Interviewer: The target is an MmcQ-like protein from the Bacteroidota/Chlorobiota group.

Target sequence: MTLEDLRRFALSLPDTSEDMPFGPDILALRLHGKIFMLINLDVMPLRINLKCNPTRAVELRALYPQVTPGWHMNKKHWNSVTELELLPRGLVRSLICHSYNCVLSSLPMKERKSLYPVEESYTGGKSW

Starting minibinder: MLSPREREYILRLRISVLFRQLKERFPEARSAEEFFERLRRDEAYRERFVRAFNEQWKDKGYRAELSSADPDGELNFKVRQIRQ

Structure prediction before any mutation:
């Protein structure tokens, strides 16, 4: 997945937006003001940070060298993912959706309104 | 190693997102594409952008430079973190 692919996919999810709260080297993707993805624009290969269920995060890190504890984030709930071309394409999309859903579930009820979890389907290994 | 196309995409993305965050300071620019073209053509406009950027990011310690590369007309946007 390219930067363009990541950005377009993340922005296709309901009620999402982008900004640069940490300066021009990091793109933030948000759901109702809360970040669900960070993209580091100043490194190659690309690095992204995604929120994840803690048990699933540990399992992903064990399965994939490209998945590590979150860079500058809460390491229990956040992963860093790099070398995305070496991961199954469906996996990266499912991790973005999972992060979106993690953030959705953390929103106050008033902010959640009529939004529903998005499908996290990935068939290239374990069901998540 | 970024390709020229990838560098261009990142540059345009950065300018587009920052334009939306600075939009009220540049009311004459009707779109991110117009904003980018003004920056490419006009040194005074680049200086105006850099001042707006430095004011907006002052509390986070960022300072920027923006120049145009003469042979290719490519914008060069550099940012440093000075405070911390």
């Amino acid at each position: 997945m390219t930067l363009e692919d990541l950005r377009r996919f993340a922005l296709s999810l309901p009620d999402t937006s982008e900004d640069m709260p940490f300066g021009p080297d990091i793109l933030a993707l948000r759901l109702h003001g809360k970040i669900f993805m960070l993209i580091n624009l100043d490194v190659m290969p690309l690095r992204i940070n995604l929120k994840c269920n803690p048990t699933r995060a540990v399992e992903l890190r064990a399965l994939y060298p490209q998945v590590t504890p979150g860079w500058h984030m809460n390491k229990k709930h956040w992963n860093s993912v790099t070398e995305l071309e070496l991961l199954p394409r469906g996996l990266v999309r499912s991790l973005i959706c999972h992060s979106y859903n993690c953030v959705l579930s953390s929103l106050p009820m008033k902010e959640r309104k009529s939004l529903y979890p998005v499908e996290e389907s990935y068939t290239g290994g374990k069901s998540w | 190693m970024l390709s020229p196309r990838e560098r261009e995409y990142i540059l345009r993305l950065r300018i587009s997102v920052l334009f939306r965050q600075l939009k009220e300071r540049f009311p004459e620019a009707r779109s991110a594409e117009e904003f980018f073209e003004r920056l490419r053509r006009d040194e005074a406009y680049r200086e105006r952008f850099v001042r707006a950027f430095n004011e907006q990011w002052k509390d986070k310690g960022y300072r920027a430079e923006l120049s145009s590369a003469d042979p290719d007309g490519e914008l060069n946007f550099k940012v440093r973190q000075i405070r911390q």

Designer: Every structure and every effect on binding here is a computed prediction, not a measurement.

Interviewer: In the binder's first helix, Ile10 touches target Leu3, Leu18 touches Met20, and Arg14 contacts Met20, Pro24 and Asp25. Tell me what I10Y, R14F and L18I do to affinity.

Designer: They sharply lower predicted affinity, leaving no reliable pose. Phenylalanine cannot reproduce Arg14's salt bridge to Asp25 or its hydrogen bond to Pro24's backbone, though any of the replacements could be responsible.

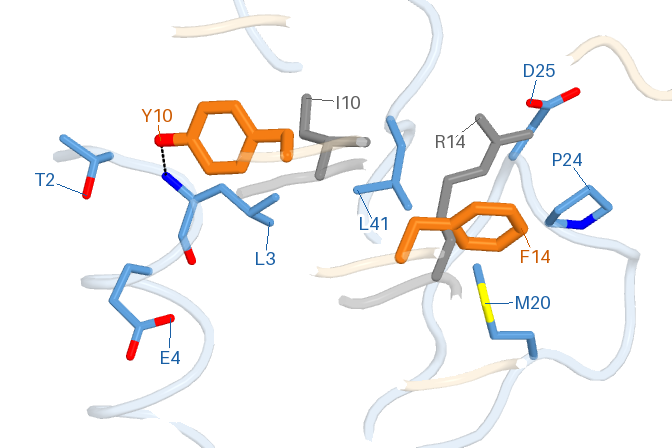
R14F and I10Y near target Leu3, Met20, Pro24 and Asp25, with old side chains gray, new ones orange and target residues blue. Each close-up shows one of several predicted models, with close polar atoms joined by dashes; the text counts only contacts that most of the models share.

Interviewer: Binder Tyr9 lies against target Leu3 and Glu4 and hydrogen-bonds to Arg7. Gln21 bonds to Met20's backbone, and strand residue Val79 touches Pro24. How do Y9Q, Q21Y and V79M change affinity?

Designer: They probably lower it greatly, and the model cannot place the binder confidently. Losing Tyr9's ring and Gln21's amide may remove both packing and polar anchoring.

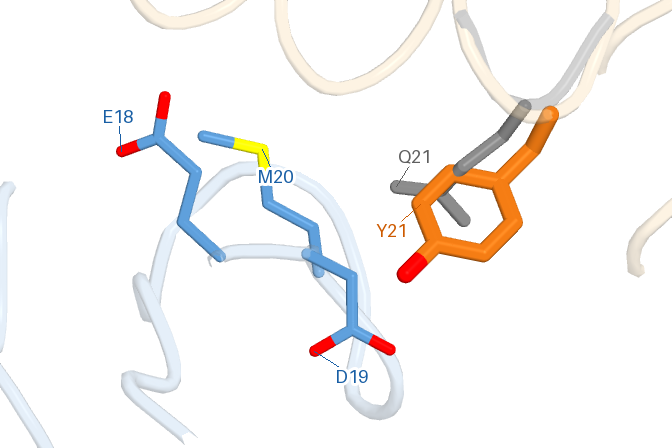
Q21Y, laid onto the earlier pose, beside target Glu18, Asp19 and Met20.

Interviewer: Binder Lys60, in the third helix, grazes target Pro21. Strand residue Tyr62 rests on Phe22 and Gly23, bonding to Phe22's backbone. Would you expect K60R and Y62W to help engagement?

Designer: No, predicted engagement is about the same, so we keep the starting design. Arg60 gains a hydrogen bond to Pro21's backbone, while Trp62 keeps the packing but loses the bond to Phe22. These may cancel.

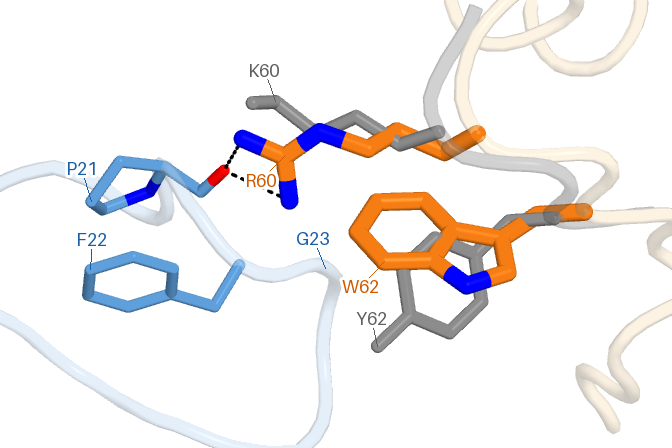
Y62W and K60R beside target Pro21, Phe22 and Gly23.

Interviewer: Suppose we pair K60R with Q21I, replacing the binder glutamine that bonds to target Met20. What happens to binding?

Designer: Predicted binding decreases. Ile21 finds no lasting contact, and Arg60 only brushes Pro21 and Phe22. Neither makes a backbone hydrogen bond here, which may explain the decline.

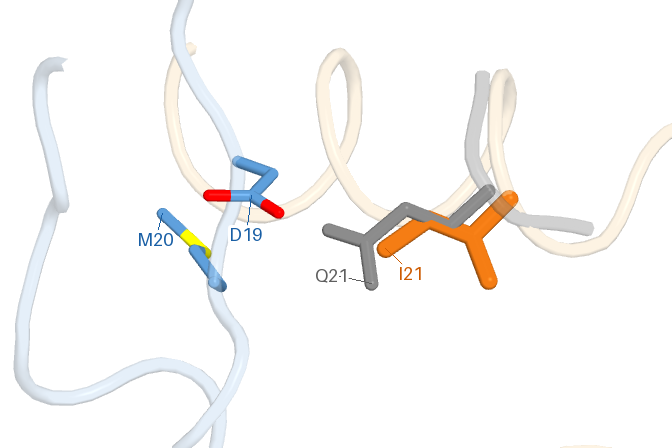
Q21I beside target Asp19 and Met20.

Interviewer: Binder Leu2, near the N-terminus, touches target Met44. Phe36 in the second helix has no steady target contact, and Trp57 in the third covers Pro21, Phe22 and Gly23. Tell me what L2K, F36W and W57F do to affinity.

Designer: They raise predicted affinity, and this becomes the working design. Lys2 hydrogen-bonds to Val43's backbone, Phe57 packs only on Gly23, and Trp36 stays off the interface. The new bond may help, but I cannot separate the three effects.

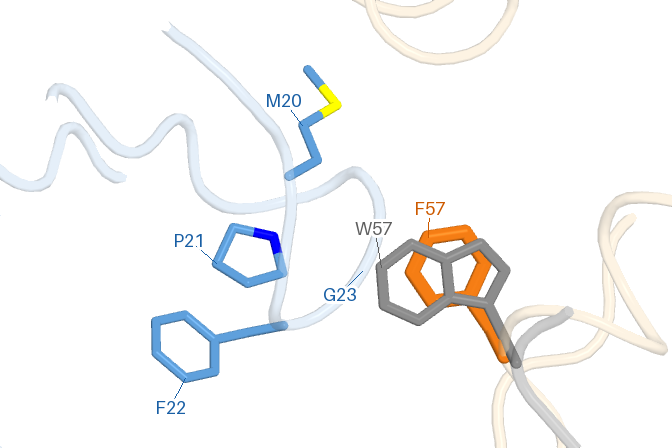
W57F beside target Met20, Pro21, Phe22 and Gly23.

Interviewer: Binder Val17 sits against target Glu18, Asp19 and Met20, with Leu18 also on Met20. How do V17L and L18A change affinity?

Designer: They probably lower it substantially. Leu17 loses Asp19, Ala18 hardly reaches Met20, and binder Arg14 and Gln21 lose their hold on Met20 too. I infer that this methionine needs closely fitted side chains around it.

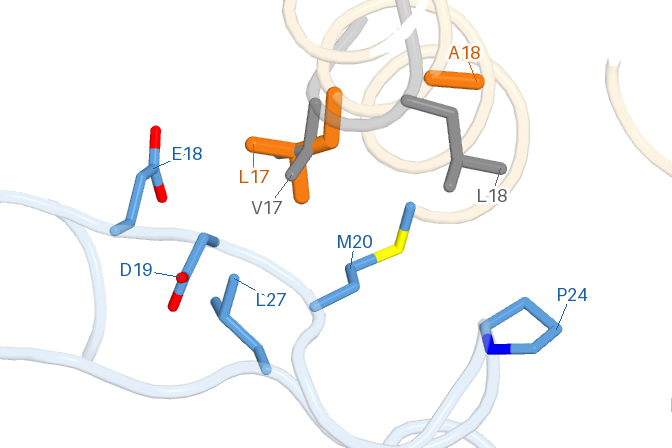
V17L and L18A near target Glu18, Asp19, Met20, Pro24 and Leu27.

Interviewer: Binder Arg20 forms a salt bridge with target Glu18 but sits near the like-charged Arg7. Phe57 touches Gly23. Would you expect R20N and F57M to help?

Designer: No, they should hinder engagement badly, and no convincing pose emerges. Neutral asparagine gives up the salt bridge, and methionine lacks a flat ring to lay against glycine. Either could matter.

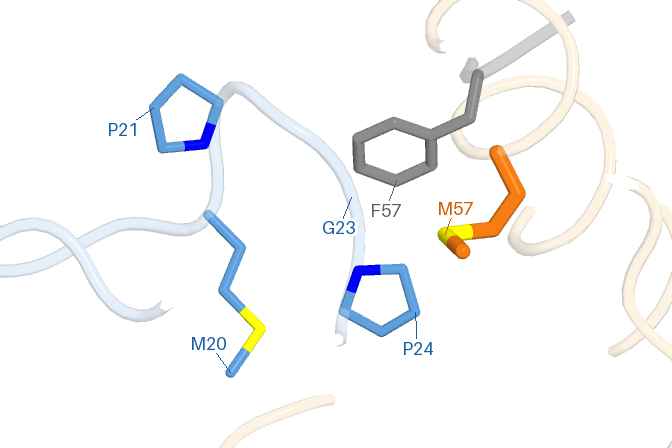
F57M, laid onto the earlier pose, near target Met20, Pro21, Gly23 and Pro24.

Interviewer: Binder Tyr9 and Ile10 both touch target Leu3, with Tyr9 also contacting Glu4 and bonding to Arg7. What happens with Y9F and I10Y?

Designer: Predicted binding drops steeply. Phe9 keeps its packing but has no hydroxyl for Arg7. Tyr10 reaches Leu41 and Leu46, while binder Tyr62 loses Pro24. The missing bond or the added bulk may outweigh the extra contacts.

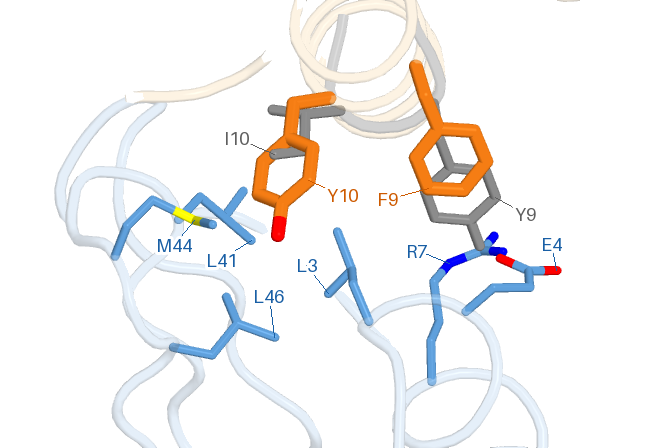
Y9F and I10Y near target Leu3, Glu4, Arg7, Leu41 and Leu46.

Interviewer: Binder Glu8, in the first helix, has no steady target contact, and Lys60 still just grazes Pro21. Tell me what E8Q and K60R do to affinity.

Designer: They raise predicted affinity, and both join the working design. Arg60 bonds to Pro21's backbone and packs on Phe22, while Gln8 stays out of contact. Removing a negative charge might suit this acidic surface. Arginine's reach may help too, although its earlier pairings brought no gain.

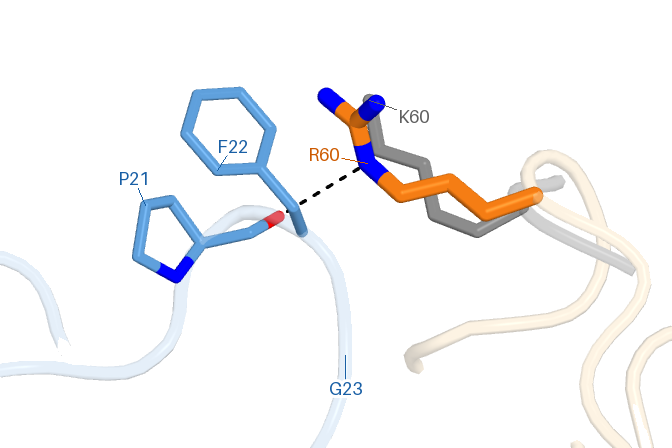
K60R beside target Pro21, Phe22 and Gly23.

Interviewer: Binder Gln21 now packs on target Asp19 and Met20, keeping its backbone bond, and Phe57 rests on Gly23. How do Q21F and F57L change affinity?

Designer: They probably lower it severely, with no dependable pose. A rigid ring may be too bulky at position 21, and leucine may cover Gly23 poorly.

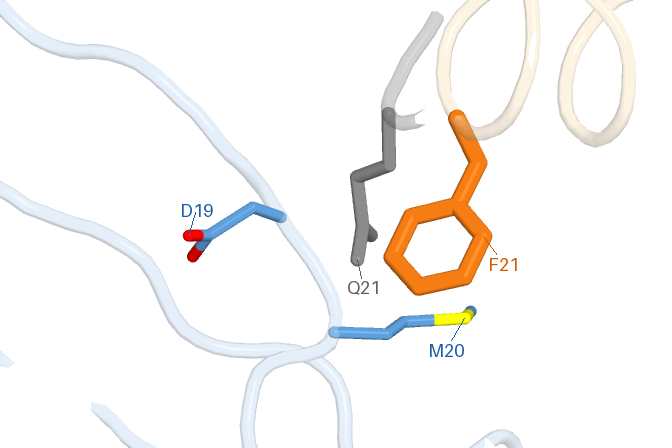
Q21F, laid onto the earlier pose, beside target Asp19 and Met20.

Interviewer: Binder Tyr62 bonds to target Phe22's backbone and packs on Gly23 and Pro24. Gln81, on the second strand, has no steady target contact. Would you expect Y62W and Q81K to help?

Designer: Yes, they should help, and both carry forward. This time Trp62 keeps the backbone bond and extends its packing to Asp25. Binder Arg14 switches its salt bridge from Asp25 to Asp42, Val17 gains Leu27, and Phe57 gains Phe22. The larger ring plausibly fits the loop better in this setting, though Lys81 could contribute without touching the target.

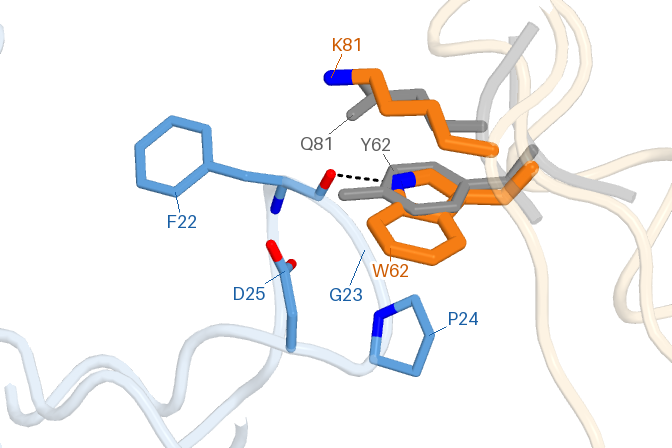
Y62W and Q81K, with target Phe22, Gly23, Pro24 and Asp25.

Interviewer: Binder Arg5 and Arg20 form salt bridges with target Glu4 and Glu18, and Tyr9 contacts Leu3, Glu4 and Arg7. Suppose we introduce R5H, Y9Q and R20D?

Designer: Predicted binding falls heavily, and the pose becomes uncertain. Histidine is mostly neutral, aspartate would repel Glu18, and the tyrosine ring is gone, so several anchors probably weaken together.

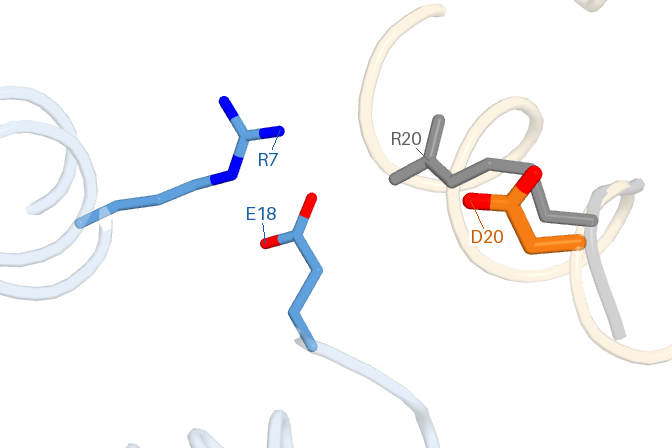
R20D, laid onto the earlier pose, near target Arg7 and Glu18.

Interviewer: Binder Arg5 pairs with target Glu4, Leu13 packs on Arg7 and Leu41, and Arg14 contacts Met20, Pro24 and Asp42. Tell me what R5E, L13K and R14L do to affinity.

Designer: They lower predicted affinity drastically, with no trustworthy pose. Glu5 would face another acid, Lys13 would put positive charge beside Arg7, and Leu14 cannot form a salt bridge. Each is a plausible cause.

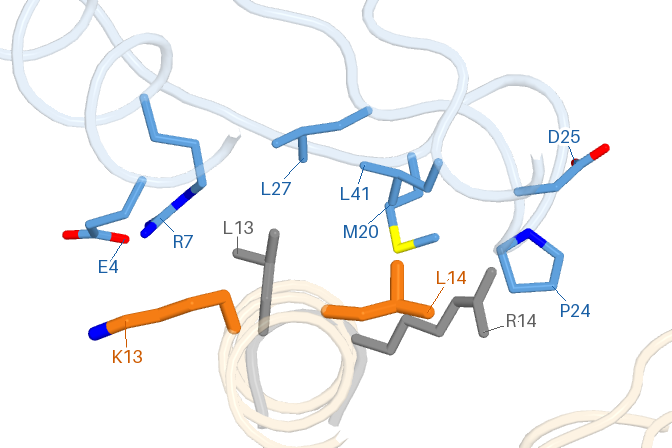
R14L and L13K near target Arg7, Met20, Pro24 and Leu41.

Interviewer: Binder Leu13 lies on target Arg7 and Leu41, while Arg60 holds Pro21 and Phe22. How do L13H and R60Q change affinity?

Designer: They probably lower it markedly, and the binder shifts. His13 moves to Leu3 and Leu46, Gln60 bonds to the backbone of Met20 and Gly23, and binder Tyr9 loses Leu3 and Glu4. A polar ring may fit poorly in leucine's place.

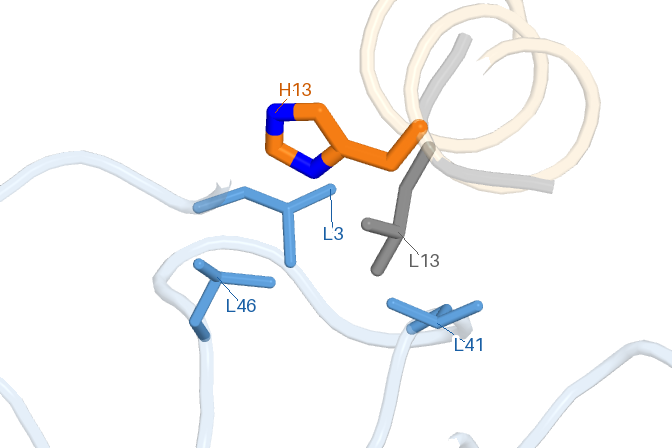
L13H, with the old binder laid onto the new pose, near target Leu3, Leu41 and Leu46.

Interviewer: Binder Glu6 has no steady target contact, Tyr9 contacts Leu3, Glu4 and Arg7, and Phe53 in the third helix touches Pro24. Would you expect E6F, Y9W and F53L to help?

Designer: No, they should hinder engagement considerably. Trp9 keeps the packing but loses the Arg7 bond, and neither Phe6 nor Leu53 holds the target. Binder Lys2 loses its contacts, and Arg14 returns to Asp25. Tyrosine's hydroxyl and the ring against Pro24 may both matter.

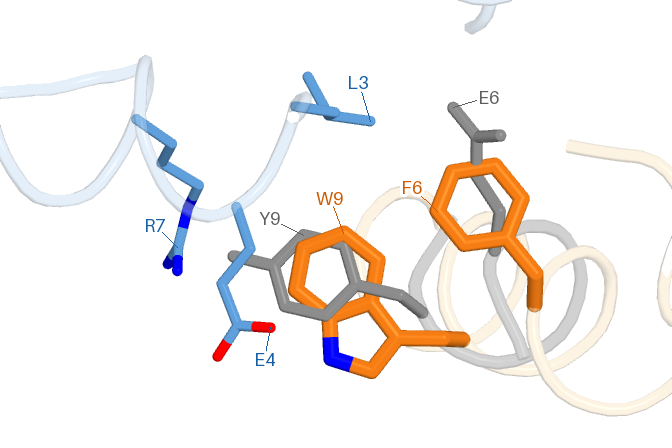
Y9W and E6F near target Leu3, Glu4 and Arg7.

Interviewer: Binder Gln21 touches target Asp19 and bonds to Met20, while loop residue Ile82 has no steady target contact. What happens with Q21I and I82V?

Designer: Predicted binding stays about level, so neither is kept. Ile21 packs on Met20 without the hydrogen bond, and Val82 stays off the interface. Binder Val17 loses Leu27, and Phe57 loses Phe22. The contacts don't explain this tolerance, but Gln21's bond seems dispensable here.

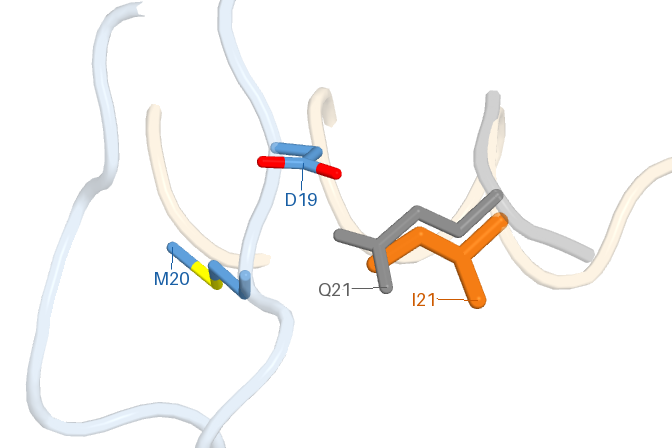
Q21I beside target Asp19 and Met20.

Interviewer: Which design is best overall?

Designer: The one carrying L2K, E8Q, F36W, W57F, K60R, Y62W and Q81K. Its interface is confidently modelled, and its predicted binding is far better than the start's.

Final sequence: MKSPRERQYILRLRISVLFRQLKERFPEARSAEEFWERLRRDEAYRERFVRAFNEQFKDRGWRAELSSADPDGELNFKVRKIRQ

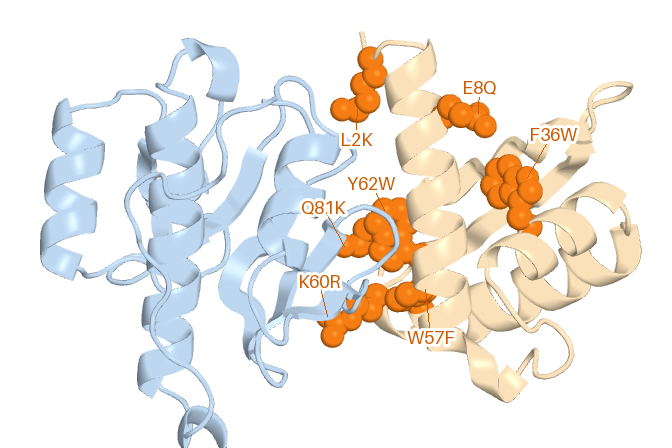
The final complex, with the target pale blue, the binder pale orange and side chains that differ from the start as orange spheres.

Interviewer: What does this target want from a binder?

Designer: The predictions favor a first helix that combines close packing with positive charge. Binder Arg5, Arg14 and Arg20 pair with target Glu4, Asp42 and Glu18. Tyr9 supplies a ring for Leu3 and a hydroxyl for Arg7. Aliphatic residues at 10, 13, 17 and 18 cover Leu3, Leu41 and Met20.

Along the target's Pro21 to Asp25 loop, they favor binder aromatics at 53, 57 and 62, with Arg60 and Trp62 bonding to the backbone. Binder Lys2 makes a similar bond to target Val43.

They argue against removing those salt bridges, making position 13 polar, putting rings at 10 or 21, or loosening the fit around target Met20. Because every variant combines replacements, each single preference remains an inference.